# Tuning a minibinder against a Symbiodinium poly [ADP-ribose] polymerase

The surface our binder covers on this Symbiodinium poly [ADP-ribose] polymerase is an exposed β-strand edge, flanked by hydrophobic side chains and a short stretch of helix. The binder has 63 residues. All structures and binding outcomes here are predictions, with no affinity measurements behind them.

Target sequence: MKRSGPCSPFRVQTSDRINLLDDEINERYLFHGTNPESAQSIARDLFKMDRAGSCAGSMFGRGIYLAENASKSDEYAKEGAGVYLGLCAMLLCRCAMGEVVTVSQPGDVQETVRAGGYDSVCGDRLAAAGTFREMVFFNEEAVYAEFIVIYTRVFE

Starting binder: MSDDKKKKYNVKIEITDGDNIPEEVEVSDISGFDIDVADDSINIEIKDDDGVRTFTITLDEDQ

Structure prediction before any mutation:
């Protein structure tokens, strides 16, 4: 069952103001790399925590993982198969970061986020030089897939 | 050193919201790309031997 909390008014506001970020909710653009089939499914139906391809288990728990840069999101983008052969995709998302908790150690933090009243996680592994931050959401309504980026790369 | 570290490729990039942003970038013989998002634009950065070229999609204009 979808949540009908504060994200519903937020989504309406975001869809009407494509070129304006809302500072009151700490809104940012972030990138989500995945395979082309999942990217198109999410662009159509938005992220769903209970659907395959919408969220992943990883360092900080099962959630929606996004990157600050497209070049980093590309590391997670998987080339498609079948009708998607040769295609890569990523999503350009508006994300209501809200209250952010920063963590540097692995571990499922979903309960910490819920109990602490946080809206998102900044996974910042500073000691791992060159490691990019991961932004993690456990509430699907905080992440809106606004644009899909479809691309191909042909090496000679 | 192997040629894999300096591999060049051709890229075709399309960014769309499903409705009105038909911007497509197709360039040859590049070494990389990235995407930078500002309040009113999406900038596709293309890296080649001469530096970085930027293609801009303006978000606040009708198409």
């Amino acid at each position: 069952m979808k949540r009908s909390g504060p994200c519903s008014p937020f989504r309406v506001q975001t869809s009407d103001r494509i070129n304006l970020l809302d500072d009151e909710i700490n809104e940012r653009y972030l990138f989500h790399g995945t395979n082309p089939e999942s990217a198109q499914s999410i662009a159509r139906d938005l992220f769903k925590m209970d659907r395959a391809g919408s969220c992943a288990g990883s360092m900080f728990g099962r959630g929606i993982y996004l990157a600050e840069n497209a070049s980093k999101s590309d590391e997670y983008a998987k080339e498609g198969a079948g009708v998607y052969l040769g295609l890569c995709a990523m999503l350009l998302c508006r994300c209501a970061m809200g209250e952010v908790v920063t963590v540097s150690q692995p571990g499922d933090v979903q309960e910490t986020v819920r109990a602490g009243g946080y809206d998102s996680v900044c996974g910042d592994r500073l000691a791992a030089a060159g490691t990019f931050r991961e932004m993690v959401f456990f509430n699907e309504e905080a992440v809106y897939a606004e644009f899909i980026v479809i691309y191909t790369r042909v090496f000679e | 050193m192997s040629d894999d570290k300096k591999k060049k490729y051709n890229v075709k990039i399309e960014i769309t919201d499903g409705d009105n942003i038909p911007e497509e970038v197709e360039v040859s013989d590049i070494s990389g790309f990235d995407i930078d998002v500002a309040d009113d634009s999406i900038n596709i950065e293309i890296k080649d031997d001469d530096g970085v070229r930027t293609f801009t999609i303006t978000l606040d204009e009708d198409q």

The binder's first strand pairs with the target's backbone from Ile148 to Val154, while its second reaches the target's Ala70 and Ser71. Each step swaps binder residues in the parent, the best design so far.

## Step 1

Asparagine 10 to threonine, isoleucine 21 to leucine and valine 27 to serine make predicted binding much weaker. No reliable bound arrangement emerges. Only Asn10 has a steady contact in the parent, a backbone hydrogen bond to target Val154 that threonine could also make, so the contacts leave this unexplained.

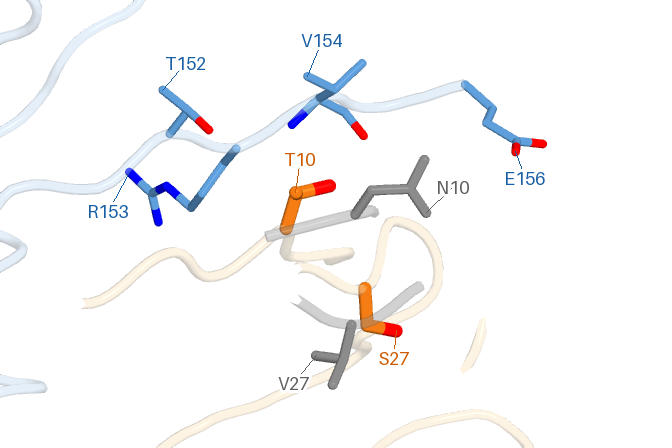
Thr10 and Ser27 overlaid on the parent's pose, with old side chains gray, new ones orange and target residues, including Val154 and Glu156, blue. The close-ups each come from a single predicted structure, whose polar contacts are dashed; the discussion ignores those that don't recur across predictions.

## Step 2

With lysine 12 to isoleucine, isoleucine 15 to glutamine and isoleucine 42 to arginine, predicted affinity decreases sharply. The binder's placement becomes uncertain. The parent's Ile15 and Ile42 cover target Phe147, Val149 and Leu92, a greasy patch that probably suits polar replacements poorly.

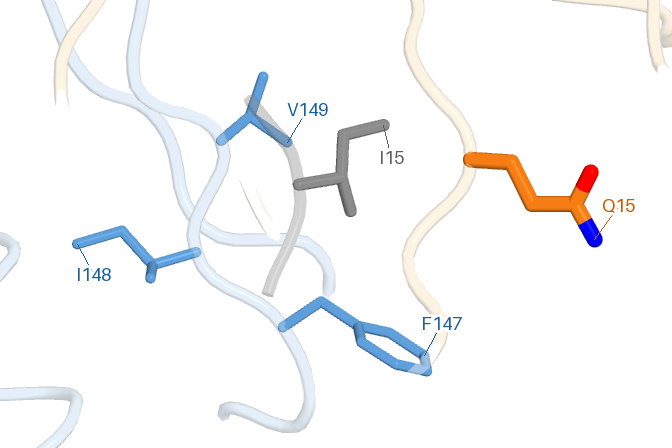
Gln15 overlaid on the parent's pose, with target Phe147 and Val149.

## Step 3

Asparagine 10 to tyrosine, valine 11 to tyrosine and isoleucine 15 to tryptophan are predicted to be highly deleterious. With these rings on the pairing strand, no convincing complex forms. Tryptophan may be too large for Ile15's place against target Phe147 and Val149.

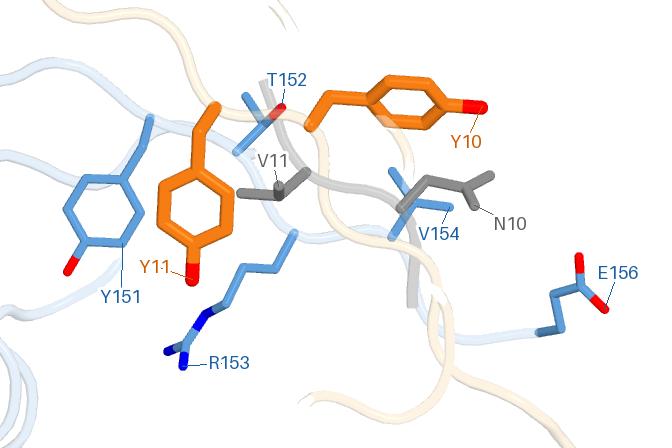
Tyr10 and Tyr11 overlaid on the parent's pose, with target Tyr151 through Val154.

## Step 4

For isoleucine 15 to leucine and aspartate 34 to asparagine, the predicted effect is strongly negative. Both look conservative, yet the binder has no dependable position. Leucine's different branching may fit target Phe147 and Val149 less well, and neutral asparagine may weaken Asp34's hydrogen bonds to target Ala70 and Ser71.

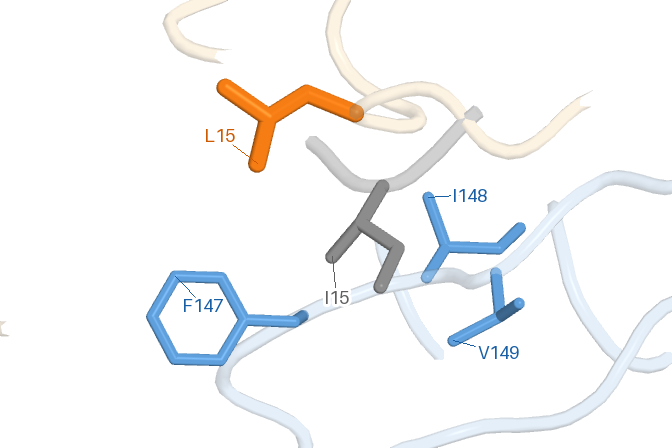
Leu15 overlaid on the parent's pose, with target Phe147 and Val149.

## Step 5

Aspartate 17 to asparagine and phenylalanine 33 to methionine give what is expected to be a much weaker binder. It cannot be placed with confidence. In the parent, Asp17 rests on target Phe147 and Phe33 on target Tyr151, and losing the latter aromatic pairing may be costly.

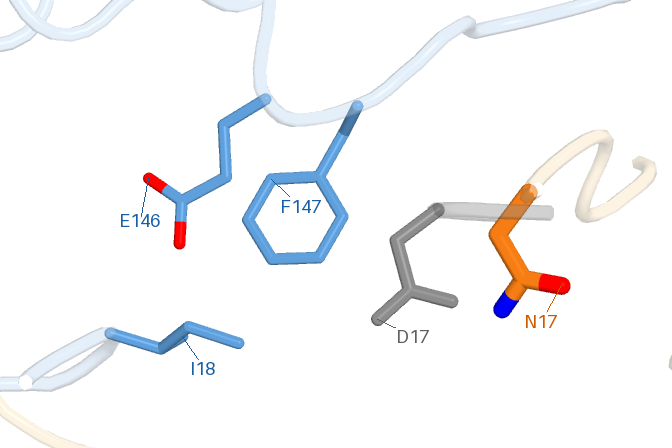
Asn17 overlaid on the parent's pose, with target Glu146 and Phe147.

## Step 6

After isoleucine 15 to valine and valine 27 to alanine, predicted affinity increases, and both swaps carry forward. Val15 still meets target Phe147 and Val149, while position 27 stays off the interface. The binder shifts, bringing its Leu59 against target Ile18. Valine keeps isoleucine's strand-friendly β-branching in a smaller side chain, which may allow a snugger fit.

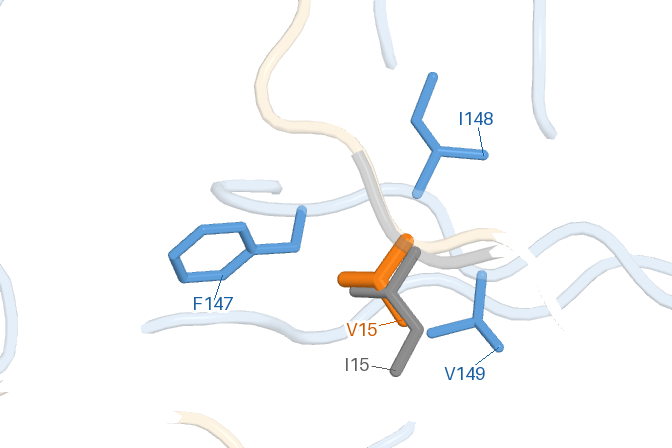
Isoleucine 15 to valine, with target Phe147 and Val149.

## Step 7

Asparagine 10 to aspartate with aspartate 40 to asparagine is predicted to be roughly neutral, so the parent stays. Position 10 keeps its backbone bond to target Val154 but loses a hydrogen bond to target Glu156. Contacts with target Ile18 and Asn19 also go, apparently at little cost.

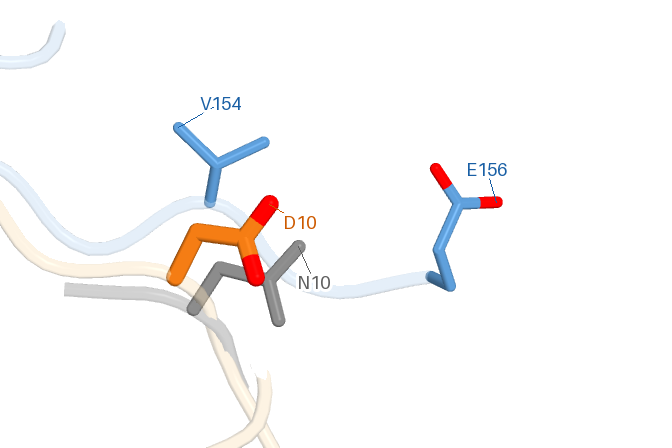
Asparagine 10 to aspartate, with target Val154 and Glu156.

## Step 8

Asparagine 10 to threonine and aspartate 17 to arginine are predicted to be beneficial, making this the new parent. In the loop after the first strand, Arg17 keeps the contact with target Phe147 and adds a salt bridge to target Glu146. That charge pairing plausibly explains the gain, since Thr10 retains the backbone bond to target Val154 but gives up the bond to Glu156.

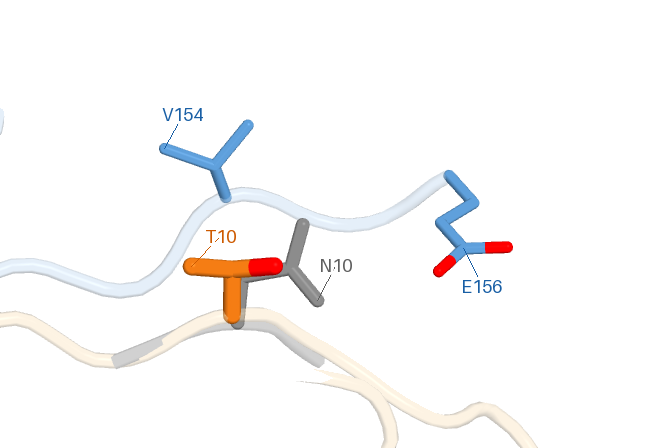
Asparagine 10 to threonine, with target Val154 and Glu156.

## Step 9

Swapping arginine 17 to tyrosine and leucine 59 to arginine leaves predicted binding far weaker. Tyr17 still touches target Phe147 but loses the salt bridge. Arg59 takes over the bridge to target Glu146 and bonds to the backbone of the target's own Arg17, yet abandons Leu59's contact with Phe147. Relocating the charge apparently cannot make up for these losses.

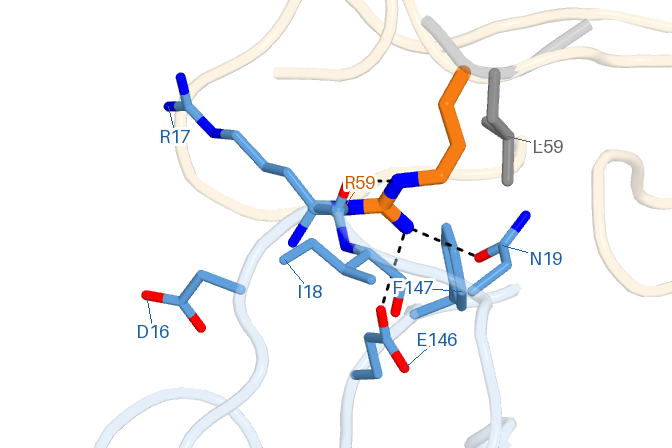
Leucine 59 to arginine, with target Arg17, Ile18, Glu146 and Phe147.

## Step 10

With glycine 18 to asparagine and glutamate 61 to lysine, the predicted effect is negative. Gly18 only grazes target Glu146, whereas Asn18 hydrogen-bonds to target Tyr144, and position 61 has no lasting contact either way. The contacts don't explain the decline, though the loop may need glycine's flexibility.

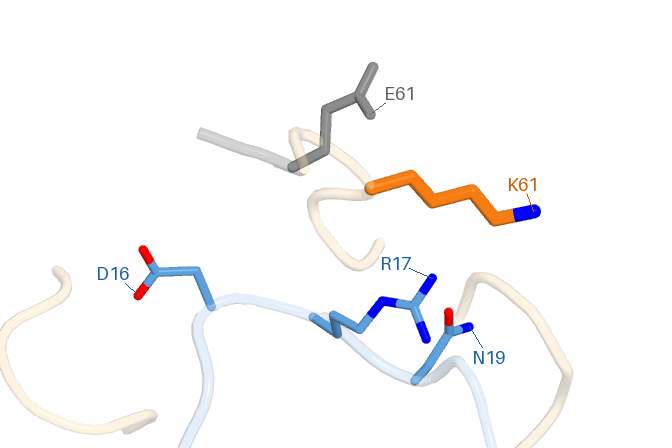
Glutamate 61 to lysine, with target Asp16, Arg17 and Asn19.

## Step 11

Arginine 17 to glutamate and aspartate 34 to proline decrease predicted affinity steeply. No trustworthy pose remains. Glutamate puts a like charge where the bridge to target Glu146 was. The starting binder tolerates aspartate there, however, so proline may matter more: it removes the side chain bonding to target Ala70 and Ser71 and can distort a strand.

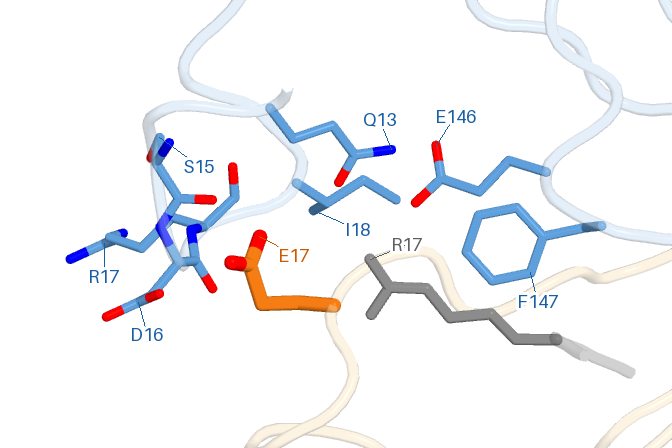
Glu17 overlaid on the parent's pose, with target Glu146 and Phe147.

## Step 12

Tyrosine 9 to valine plus arginine 17 to asparagine is predicted to be severely deleterious. The binding mode becomes unclear. Valine probably cannot span target Arg153 and Phe155 as Tyr9's ring does, and asparagine has no charge to offer target Glu146.

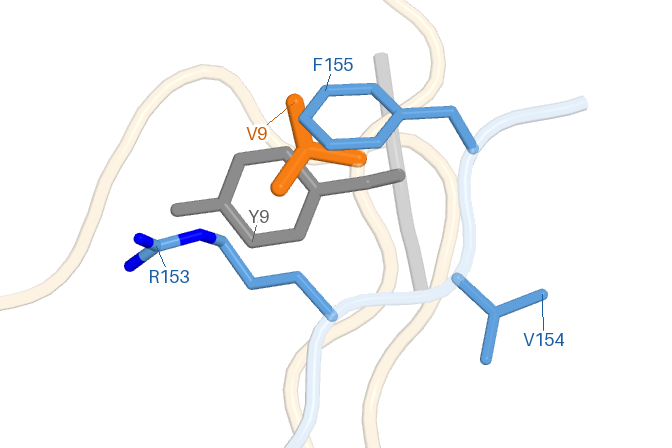
Val9 overlaid on the parent's pose, with target Arg153 and Phe155.

## Step 13

The variant with tyrosine 9 to leucine and arginine 17 to tryptophan is expected to be a far weaker binder. It too lacks a credible pose. Hydrophobic bulk seems a poor substitute for the combination of a flat ring on target Arg153 and Phe155 and a positive charge beside target Glu146.

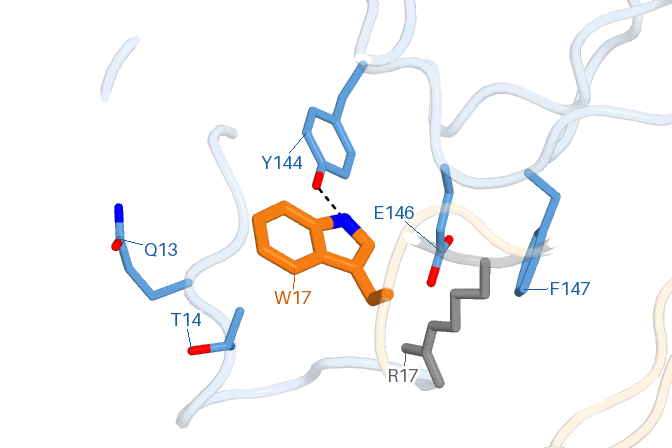
Arginine 17 to tryptophan, with target Tyr144, Glu146 and Phe147.

## Step 14

Lysine 7 to arginine, glycine 32 to alanine and glutamate 45 to tryptophan make predicted binding stronger, and all three join the parent. Arg7 lies on target Phe155, as lysine did. Positions 32 and 45 previously had no steady contact; now Trp45, on the third strand, sits against target Phe10, and Ala32 brushes it.

As the binder shifts, its Asp34 gains target Ser8 and Phe10 and its Phe33 reaches target Arg153, while its Ile35 leaves target Val149. Covering Phe10 with a large ring is an appealing explanation, though no swap is tested alone.

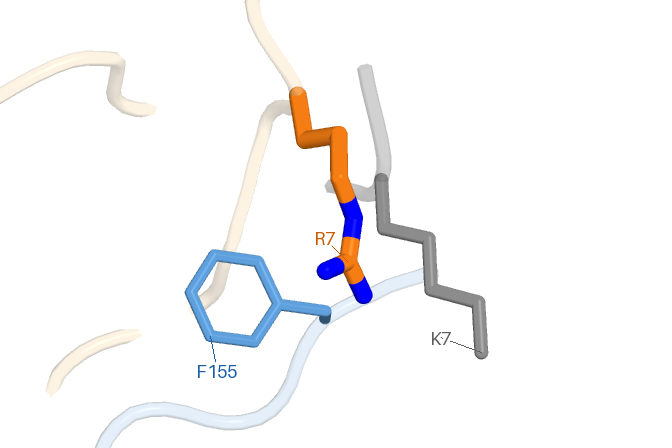
Lysine 7 to arginine, with target Phe155.

## Step 15

After aspartate 39 to proline and aspartate 60 to serine, predicted affinity decreases. These loop swaps trade a glancing contact with target Leu20 for one with target Arg17. Probably more important, the binder moves, and its Asp34 loses target Ser8, Phe10 and Asn69.

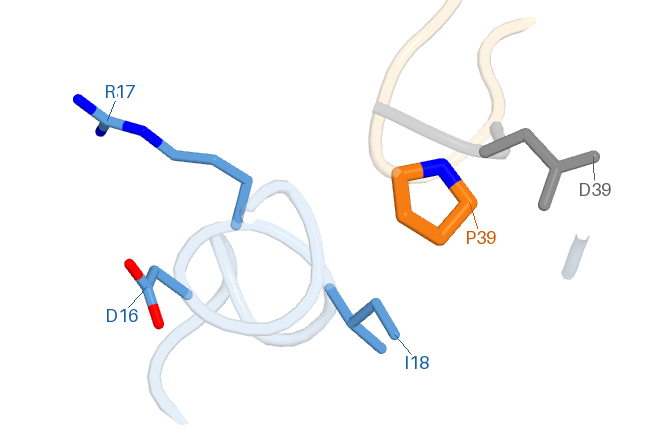
Aspartate 39 to proline, with target Asp16, Arg17 and Ile18.

## Step 16

For isoleucine 13 to phenylalanine, arginine 17 to threonine and glutamate 61 to phenylalanine, the predicted effect is large and negative. No well-defined complex results. Threonine cannot form the salt bridge to target Glu146, and Phe13 may crowd target Tyr151, where isoleucine fits. The parent's Glu61 only skims target Leu20.

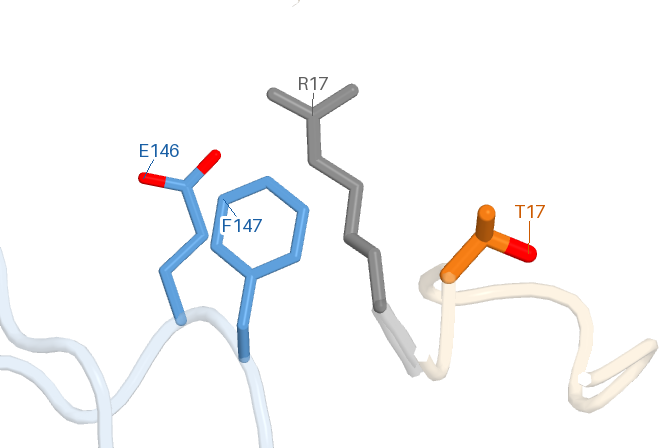
Thr17 overlaid on the parent's pose, with target Glu146 and Phe147.

## Step 17

Glutamate 14 to asparagine and aspartate 39 to proline are predicted to be deleterious. Asn14 preserves the backbone bond to target Ile150, and Pro39 just reaches target Ile18. Again the binder shifts and its Asp34 loses target Ser8, Phe10 and Asn69, casting suspicion on the proline shared with step 15.

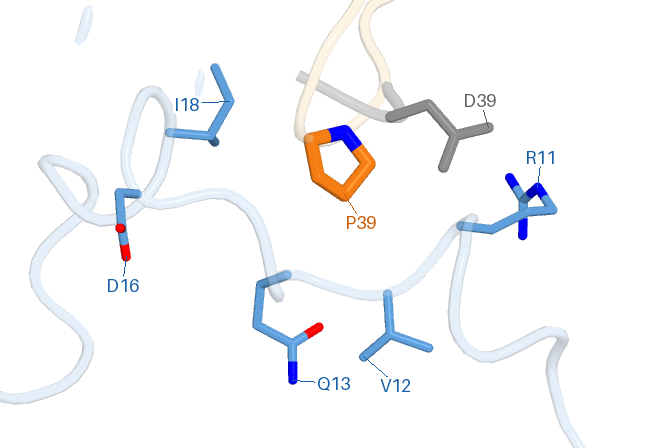
Aspartate 39 to proline, with target Gln13, Asp16 and Ile18.

## Step 18

With aspartate 3 to lysine, aspartate 39 to proline and aspartate 60 to serine, predicted binding is weaker. Lys3 and Ser60 hold no contacts, and Pro39 grazes target Arg17 through Asn19. In the altered pose, binder Asp34 loses its bonds to target Ser8 and Asn69, and binder Ile35 its backbone bond to target Ala70.

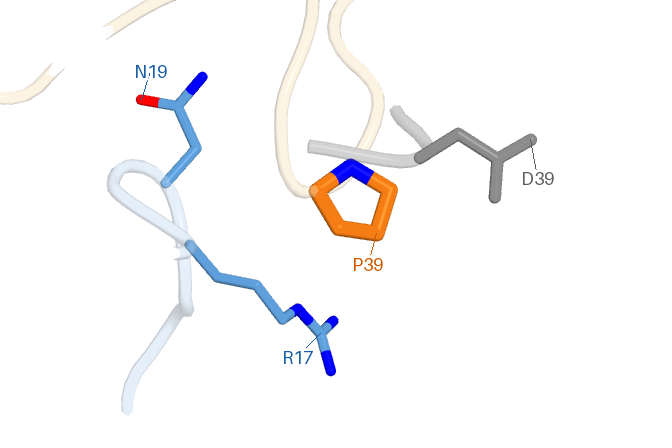
Aspartate 39 to proline, with the parent overlaid on the new pose and target Arg17 and Asn19 drawn.

## Step 19

Alanine 38 to lysine and aspartate 39 to proline decrease predicted affinity. Lys38 drops alanine's faint contacts with target Asp16 and Ile18, while Pro39 brushes target Asn19. Binder Asp34 once more loses target Ser8, Phe10 and Asn69. Proline may reshape the turn after the second strand and so displace that strand.

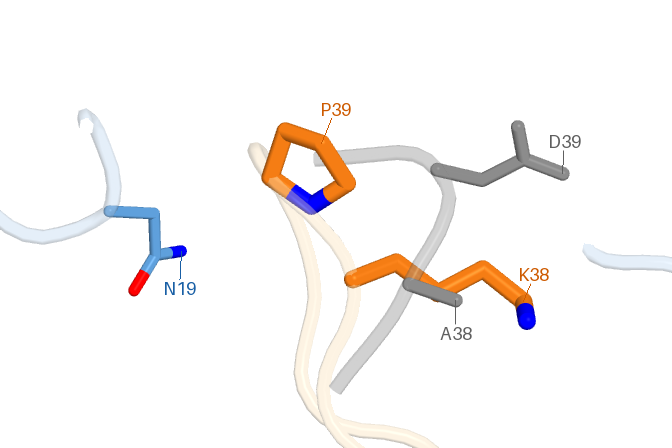
Alanine 38 to lysine and aspartate 39 to proline, with the parent overlaid on the new pose and target Asn19 drawn.

## What this target wants

The best design comes from step 14 and is expected to be a far stronger binder than the start. It carries Val15 and Ala27 from step 6, Thr10 and Arg17 from step 8, and Arg7, Ala32 and Trp45 from step 14.

Final binder: MSDDKKRKYTVKIEVTRGDNIPEEVEASDISAFDIDVADDSINIWIKDDDGVRTFTITLDEDQ

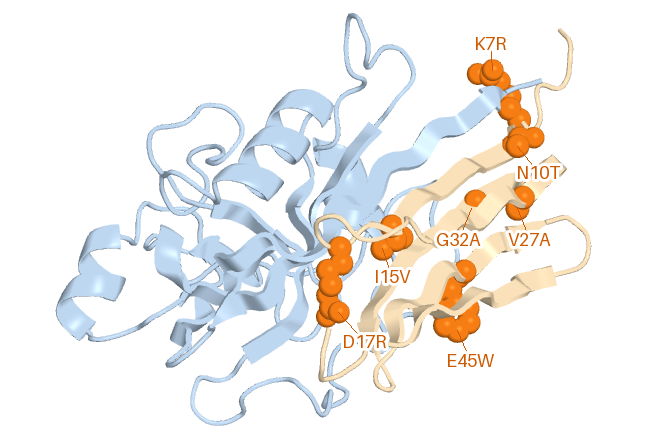
The final complex, with the target pale blue, the binder pale orange and side chains that differ from the start as orange spheres.

The predictions favor a binder that extends the target's sheet through backbone bonds at binder positions 10, 12, 14 and 16. The side chains alongside supply the fit: an aromatic at 9 for target Arg153 and Phe155, isoleucine at 13 for target Tyr151, and a compact, β-branched hydrophobic residue at 15 for target Phe147 and Val149. Arginine at 17 complements target Glu146.

Beyond that strand, they favor aspartate at 34 for hydrogen bonds to target Ser8, Asn69, Ala70 and Ser71, with rings at 33 and 45 covering target Tyr151 and Phe10. The binder's Ile35, Val37, Ile42 and Leu59 provide nonpolar cover for target Tyr29, Phe31, Leu92 and Phe147.

Because the swaps always come in groups, single-position lessons remain inferences. Still, the predictions disfavor designs that put polar or bulky residues at 15, bring charge into 42 or 59, place proline at 39, or give up the binder's Tyr9, Arg17 or Asp34.